Engineer: The target is a DUF4377 domain-containing protein from Cyanophyceae: MLSALLGLGTVAIAACTAPEESAETSPDAEIVTLYVGPEKVECVGVAPQQCLQVRYSLADEYELFYSSINGFNYEPGYEYELIVQKTPVENPPADASSIEWTLVDVGSQTPAETNP

The starting nanobody, numbered sequentially along its chain, is: QVQLQESGGGTVQPGGSLKLSCSAAPEIASRLRIMGWFRQAPGQEREFVAGILRSGRYTYYADSVKGRFTISRDNAMNAVYLQMNSVKAEDTAVYYCAAAERVGRVSRPEDYDYWGQGTQVTVSS

This is the structural model for those sequences.
């Protein structure tokens, strides 16, 4: 039995030399707080997807959030307070959001309580 | 009690450089999410110049100053700086340091919680 299988080398060690630049952003940018719930739910935007659940105040009910938040590494099971920048997208593609959401800080990340 | 303290204003020739500084009082510094600079010339409304978020990685500039002014931050000193290069006559104004714990629009003065007393910058030959 010949066992010479080629090992899949991970080839993509791209040394990310992306320039570390302060993001040059519009002075029209808006900074908001989003409170993100501990589970995504199924939703339908352009196609079936998973939506974050967000609220804009701790007094609000959670709403479906159909956009993504750039730089946000979501983990289920946590409640988040996120500080995000909203940036208008000029001339967005026809089926794309007119708002770009970017994480600029994490205020808190707290394990959601589960009642057994 | 002084919560934001500016320094570095003065007279500079066109094409010259000047650096403004602003320090935040320790009792507010950890709550600030943004610090920045506004300016007001006589007979004009206060206008946004530059802003910087707490991490120092996100900066914002009015179009009129892009490429000439640089905002930077020193978190150990609770301070922000405005490096003004290639200054023009239209840069003449009182410059105000401003800061917010929760800011909505970066360029809206009404969204800032704390203000310095202002420092005069005069560009004259």
């Amino acid at each position: 039995m010949l066992s010479a299988l080629l090992g899949l080398g991970t080839v993509a060690i791209a040394a990310c030399t992306a320039p570390e630049e302060s993001a040059e952003t519009s002075p029209d940018a808006e900074i908001v707080t989003l409170y993100v719930g501990p589970e995504k739910v199924e939703c339908v935007g352009v196609a079936p997807q998973q939506c974050l659940q967000v609220r804009y105040s701790l007094a609000d009910e959670y709403e479906l959030f159909y956009s993504s938040i750039n730089g946000f590494n979501y983990e289920p099971g946590y409640e988040y307070e996120l500080i995000v920048q909203k940036t208008p997208v000029e001339n967005p593609p026809a089926d794309a959001s007119s708002i770009e959401w970017t994480l600029v800080d994490v205020g808190s990340q707290t394990p959601a309580e589960t009642n057994p | 009690q002084v919560q934001l303290q500016e320094s570095g204003g003065g007279t500079v020739q066109p094409g010259g450089s000047l650096k403004l500084s602003c320090s935040a009082a320790p009792e507010i510094a950890s709550r600030l999410r943004i610090m920045g600079w506004f300016r007001q010339a006589p007979g004009q409304e206060r206008e946004f110049v530059a802003g910087i978020l707490r991490s120092g990685r996100y900066t914002y500039y009015a179009d009129s100053v892009k490429g000439r002014f640089t905002i930077s931050r020193d978190n150990a000193m609770n301070a922000v700086y405005l490096q003004m290069n290639s200054v023009k006559a239209e840069d003449t104004a009182v410059y105000y340091c401003a800061a917010a714990e929760r800011v909505g629009r970066v360029s809206r003065p009404e969204d800032y919680d704390y203000w310095g007393q202002g420092t005069q910058v005069t560009v004259s030959s």

Analyst: Every structure and outcome here is a computational estimate rather than a measurement.

Engineer: The first trial changes the binder's Arg31 to Ser, Arg57 to Asp and Val106 to Ile. Predicted gain, loss or no change?

Analyst: A large loss, with no reliable pose. In the starting design, our reference, Arg57 in CDR2 and Val106 in CDR3 form backbone hydrogen bonds with target Ala23 and Ala29, respectively. Arg31 has no steady contact. Reversing a charge near this acidic target loop may be unfavorable.

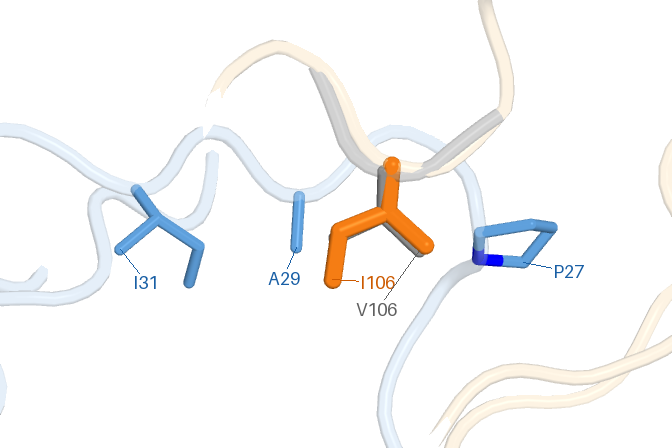
Val106 to Ile overlaid on the reference pose near target Pro27, Ala29 and Ile31, with the old side chain gray, the new orange and the target blue. Throughout, dashed lines are the polar contacts of just the one model drawn; some don't hold up in repeat predictions, and the text doesn't count them.

Engineer: Is Thr59 to Val with Tyr60 to Pro a predicted downgrade?

Analyst: Yes, a steep one, and the pose becomes uncertain. In CDR2, Thr59 makes a backbone hydrogen bond with target Thr25, while Tyr60 packs against target Thr25, Ala29 and Gln85 and hydrogen-bonds to Gln85. Proline removes the aromatic ring and may distort the neighboring backbone.

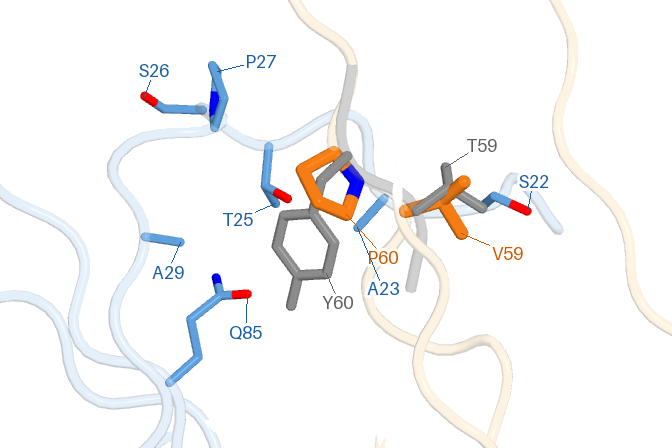
Thr59 to Val and Tyr60 to Pro overlaid on the reference pose near target Thr25, Ala29 and Gln85.

Engineer: Report the expected outcome of Arg54 to Asn, Arg105 to Asn and Ser107 to Thr.

Analyst: Likely much impaired, without a dependable pose. Arg54 forms a salt bridge with target Asp105, Arg105 contacts target Asp28 and Glu30, and Ser107 hydrogen-bonds to target Pro27. Removing positive charge beside these acidic residues could contribute.

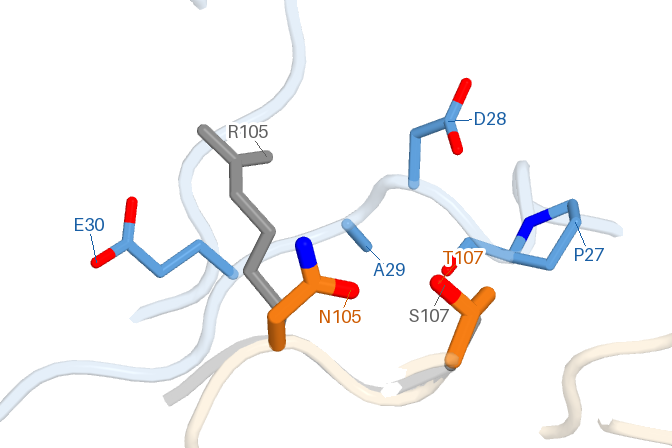
Arg105 to Asn and Ser107 to Thr overlaid on the reference pose near target Pro27, Asp28 and Glu30.

Engineer: How should Leu53 to Tyr with Gly104 to Ser rank?

Analyst: Above the reference in predicted binding, so both carry forward. Tyr53 in CDR2 keeps leucine's packing against target Val104 and also reaches target Asp105. Ser104 in CDR3 retains the backbone hydrogen bond with target Ile31. The broader ring may cover the strand better, even though the binder's Arg54 loses its salt bridge.

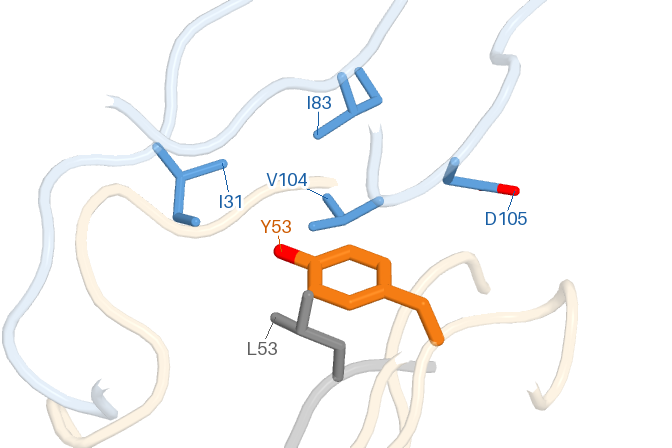
Leu53 to Tyr near target Ile83, Val104 and Asp105.

Engineer: Does Tyr53 to Leu with Ser104 to Tyr reduce predicted affinity?

Analyst: Yes, it seems to fall sharply, and no convincing pose remains. Leucine worked in the starting design, which casts suspicion on Tyr104. A bulky ring might crowd the backbone pairing with target Ile31.

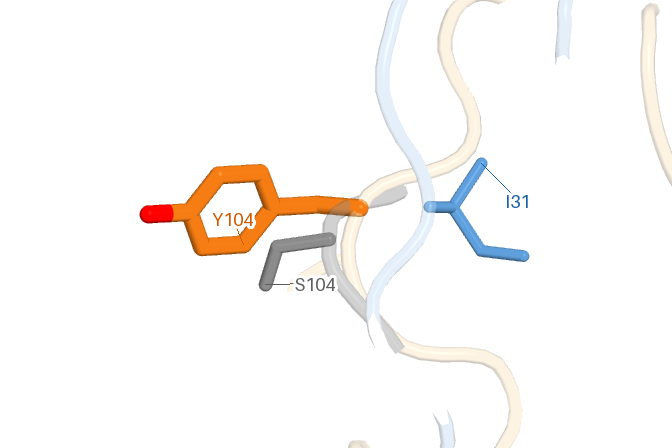
Ser104 to Tyr overlaid on the reference pose near target Ile31.

Engineer: Gain, loss or no change from Tyr58 to Leu, Thr59 to Tyr and Ser104 to Gln?

Analyst: A large predicted loss, with the placement unresolved. Tyr58 lies against target Thr102, Leu103 and Val104, and its hydrogen bond to the Leu103 backbone is unavailable to leucine's side chain. Thr59 has no steady contact in this reference. Position 104 again grows, but the cause cannot be singled out.

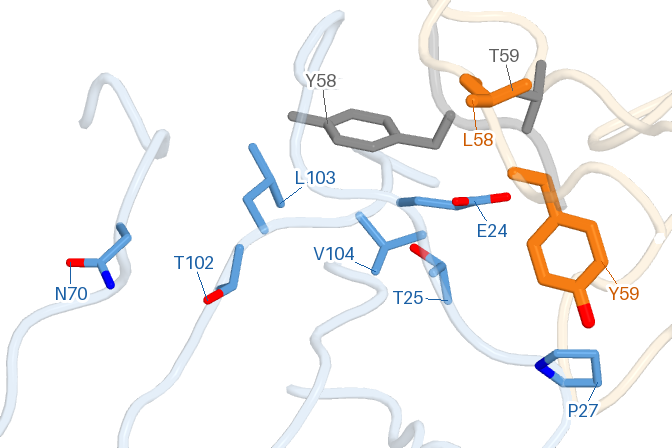
Tyr58 to Leu and Thr59 to Tyr near target Thr25, Leu103 and Val104.

Engineer: Should Tyr60 to Met with Ser104 to Gly be considered a downgrade?

Analyst: Yes, a severe one is predicted, with no trustworthy pose. Tyr60 now rests against target Ser26 and Pro27 and still bonds to target Gln85. Glycine was tolerated earlier, so flexible methionine may be a poor replacement for the flat ring.

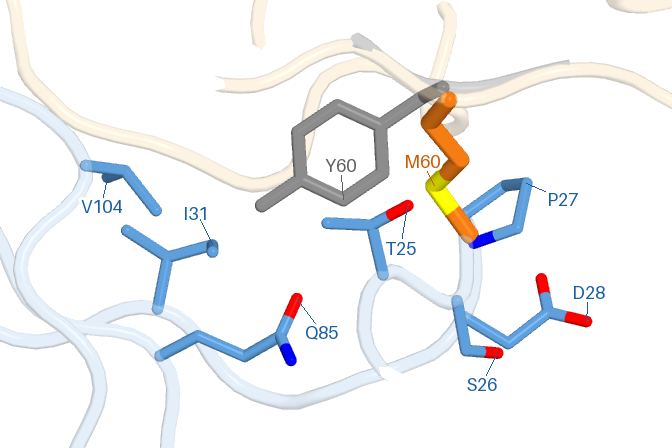
Tyr60 to Met overlaid on the reference pose near target Ser26, Pro27 and Gln85.

Engineer: What is the expected outcome of Tyr53 to His with Thr59 to Phe?

Analyst: Likely far weaker binding, with an uncertain pose. Histidine offers less surface than Tyr53 for target Val104 and Asp105. Thr59 has no steady contact to lose, so the contacts do not explain what phenylalanine does.

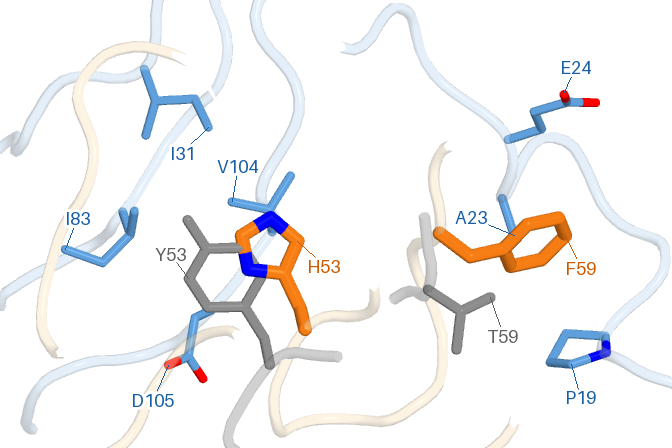
Tyr53 to His and Thr59 to Phe near target Ala23, Val104 and Asp105.

Engineer: Where does Val103 to Phe with Ser107 to Tyr rank?

Analyst: Far below the reference in the predictions, lacking a reliable pose. In CDR3, Val103 only grazes target Ile31, but Ser107 hydrogen-bonds to target Pro27 and Asp28. A large ring may not fit so close to that loop.

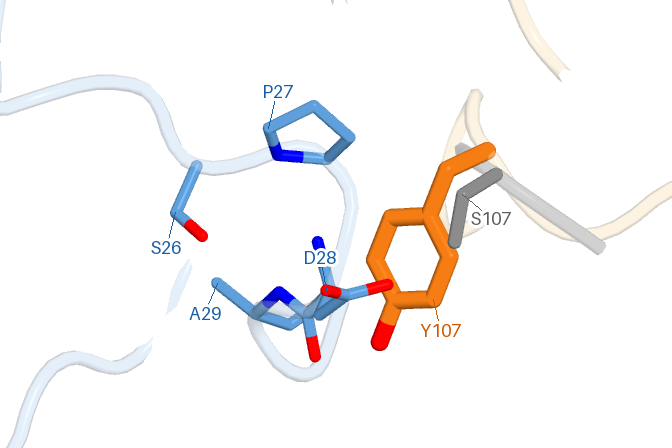
Ser107 to Tyr overlaid on the reference pose near target Pro27 and Asp28.

Engineer: Do Arg33 to Leu, Tyr58 to Trp and Ser107 to Val reduce affinity?

Analyst: Yes, predicted affinity decreases. Leu33 in CDR1 keeps contact with target Ile83 but loses arginine's hydrogen bond to target Gly107. Trp58 packs against the target without tyrosine's bond to its Leu103. Val107 keeps the backbone pairing with target Pro27 but lacks serine's hydroxyl. The lost polar contacts may outweigh the binder's restored Arg54 salt bridge.

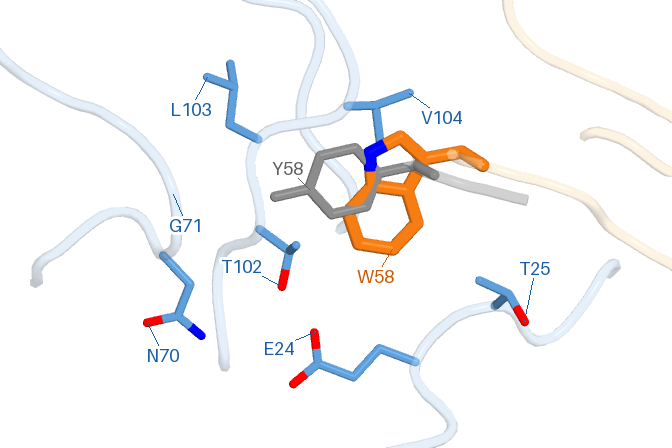
Tyr58 to Trp near target Thr25, Thr102 and Val104.

Engineer: Predicted gain, loss or no change from Val103 to Leu, Arg105 to Ile and Ser107 to Val?

Analyst: A heavy loss, with no settled pose. Arg105 and Ser107 both hydrogen-bond to target Asp28 in the reference. Hydrophobic side chains probably suit this acidic loop poorly.

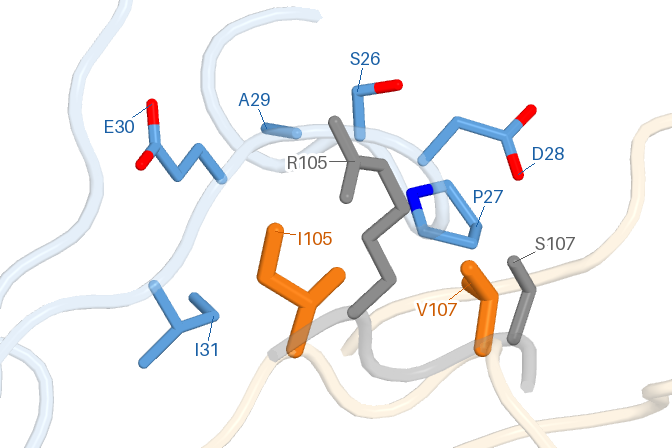
Arg105 to Ile and Ser107 to Val overlaid on the reference pose near target Pro27, Asp28 and Glu30.

Engineer: Is Tyr60 to Asn with Ser107 to Asn a downgrade?

Analyst: Yes, a large predicted one, leaving the pose in doubt. Both original residues touch target Pro27. Asparagine can hydrogen-bond, but may reproduce neither the ring's packing nor serine's compact fit.

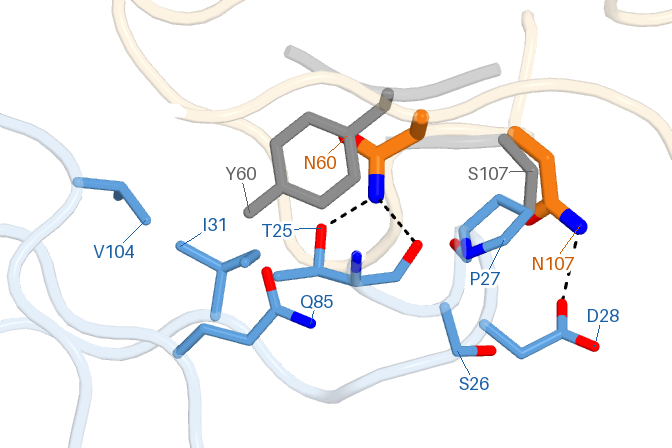
Tyr60 to Asn and Ser107 to Asn near target Pro27, Asp28 and Gln85.

Engineer: Report the expected outcome of Tyr53 to Ile, Tyr60 to Leu and Ser104 to Met.

Analyst: Likely badly impaired, without a credible pose. This removes the rings against target Val104 and Pro27 and enlarges the residue paired with target Ile31. Any of these could be responsible.

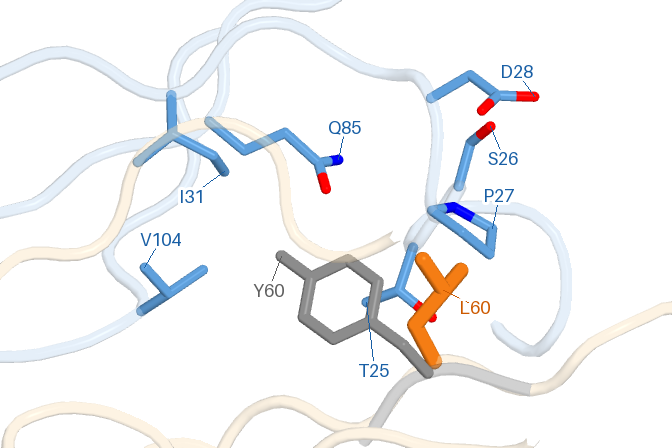
Tyr60 to Leu overlaid on the reference pose near target Ser26, Pro27 and Gln85.

Engineer: How should Ser55 to His, Tyr60 to Phe and Arg102 to Ser rank?

Analyst: Above the reference in predicted binding, and this becomes the new reference. In CDR2, Ser55 only brushed target Asp105, whereas His55 packs against it and hydrogen-bonds to it. Phe60 gives up the bond to target Gln85 but adds packing against target Thr25 and Val104, suggesting the ring matters more than the hydroxyl. The gain comes despite Ser102 in CDR3 losing arginine's bonds to target Thr33 and Glu81.

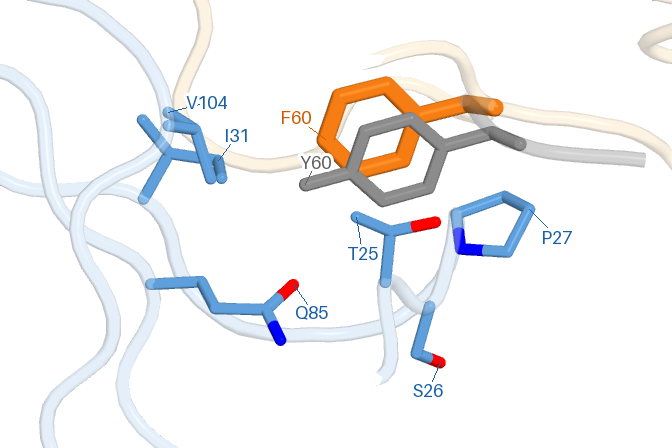
Tyr60 to Phe near target Thr25, Pro27 and Val104.

Engineer: Does changing Tyr53, His55 and Tyr58 all to Leu reduce predicted affinity?

Analyst: Yes, it seems to drop steeply, with no dependable pose. These residues cover target Ile83, Val104 and Asp105 between them. Leucine cannot replace histidine's hydrogen bond and may fit the strand less well than Tyr53.

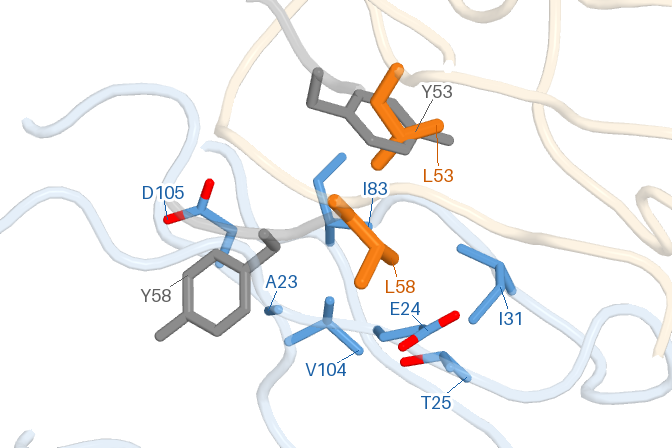
Tyr53 to Leu and Tyr58 to Leu near target Ile83, Val104 and Asp105.

Engineer: Gain, loss or no change from Arg105 to Asn with Ser107 to Gly?

Analyst: A large predicted loss. Asn105 keeps the hydrogen bond to the target's Asp28 backbone but loses packing against Asp28 and Glu30. Gly107 keeps only the backbone pairing with target Pro27. Bonds to the backbone apparently need support from fuller side-chain contact.

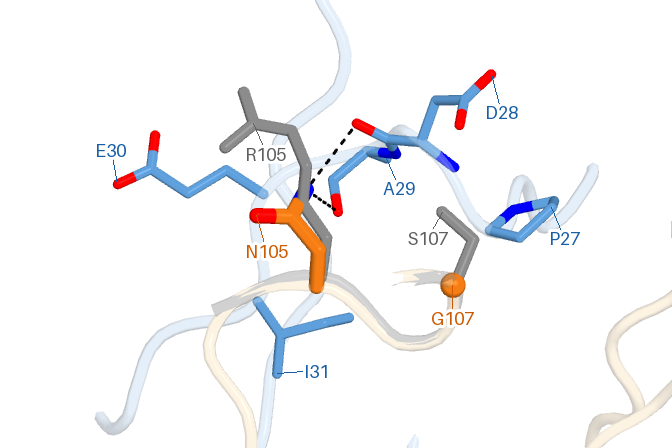
Arg105 to Asn and Ser107 to Gly near target Pro27, Asp28 and Glu30.

Engineer: Would Tyr58 to Leu, Phe60 to Leu and Ser104 to Trp be a downgrade?

Analyst: Yes, a major one is predicted, and the placement is unclear. Tyr58 and Phe60 both bridge target Thr25 and Val104. Losing the ring at 60 or crowding target Ile31 with tryptophan would fit earlier trials.

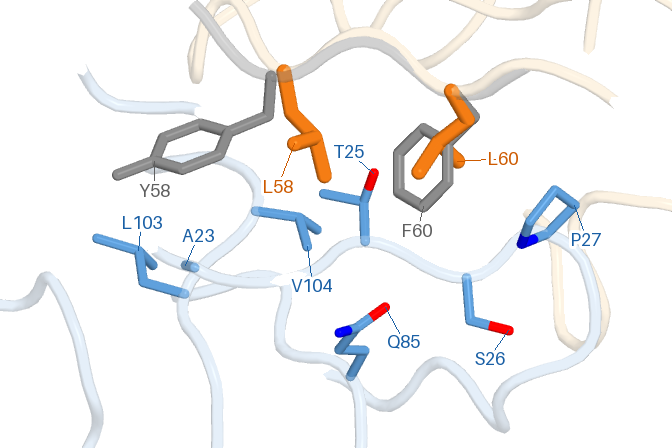
Tyr58 to Leu and Phe60 to Leu overlaid on the reference pose near target Thr25, Pro27 and Val104.

Engineer: What is the expected outcome of Leu32 to Ile, Arg57 to Leu and Tyr58 to Ala?

Analyst: Likely improved, so all are kept. Position 32 in CDR1 has no steady contact either way. Arg57 touched target Glu20, while Leu57 packs against target Asp105. Ala58 retains contact with target Val104 but lets go of target Ala23 and Thr25. CDR2 may settle better on the strand, and the ring at 58 appears dispensable here.

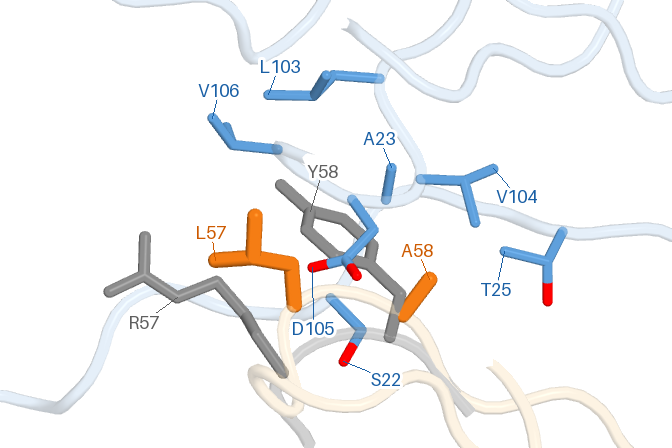
Arg57 to Leu and Tyr58 to Ala near target Thr25, Val104 and Asp105.

Engineer: Which design is best overall?

Analyst: That last variant, with a confidently modelled interface and far better predicted binding than the start: QVQLQESGGGTVQPGGSLKLSCSAAPEIASRIRIMGWFRQAPGQEREFVAGIYRHGLATFYADSVKGRFTISRDNAMNAVYLQMNSVKAEDTAVYYCAAAESVSRVSRPEDYDYWGQGTQVTVSS

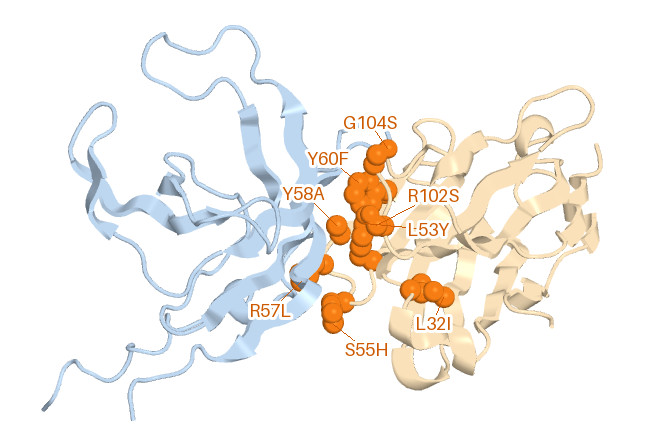
The final complex, with the target pale blue, the binder pale orange and side chains that differ from the start as orange spheres.

Engineer: What does this target want from a binder?

Analyst: The predictions favor gripping both the target's Thr25 to Ile31 stretch and its strand around Val104 and Asp105. On the strand, they favor the binder's aromatic Tyr53 and hydrogen-bonding His55, with Leu57 and a small Ala58 alongside. A ring at binder position 60, best seen with Phe, links the two surfaces, while Arg33 pairs with target Glu81.

In CDR3, they favor backbone pairing through positions 104, 106 and 107, with a small residue at 104, a long, positive Arg at 105 and serine's compact hydroxyl at 107. They argue against bulk at 104, nonaromatic residues at 60 and replacing Arg105 or Ser107. Since substitutions always came in groups, these individual preferences remain inferences.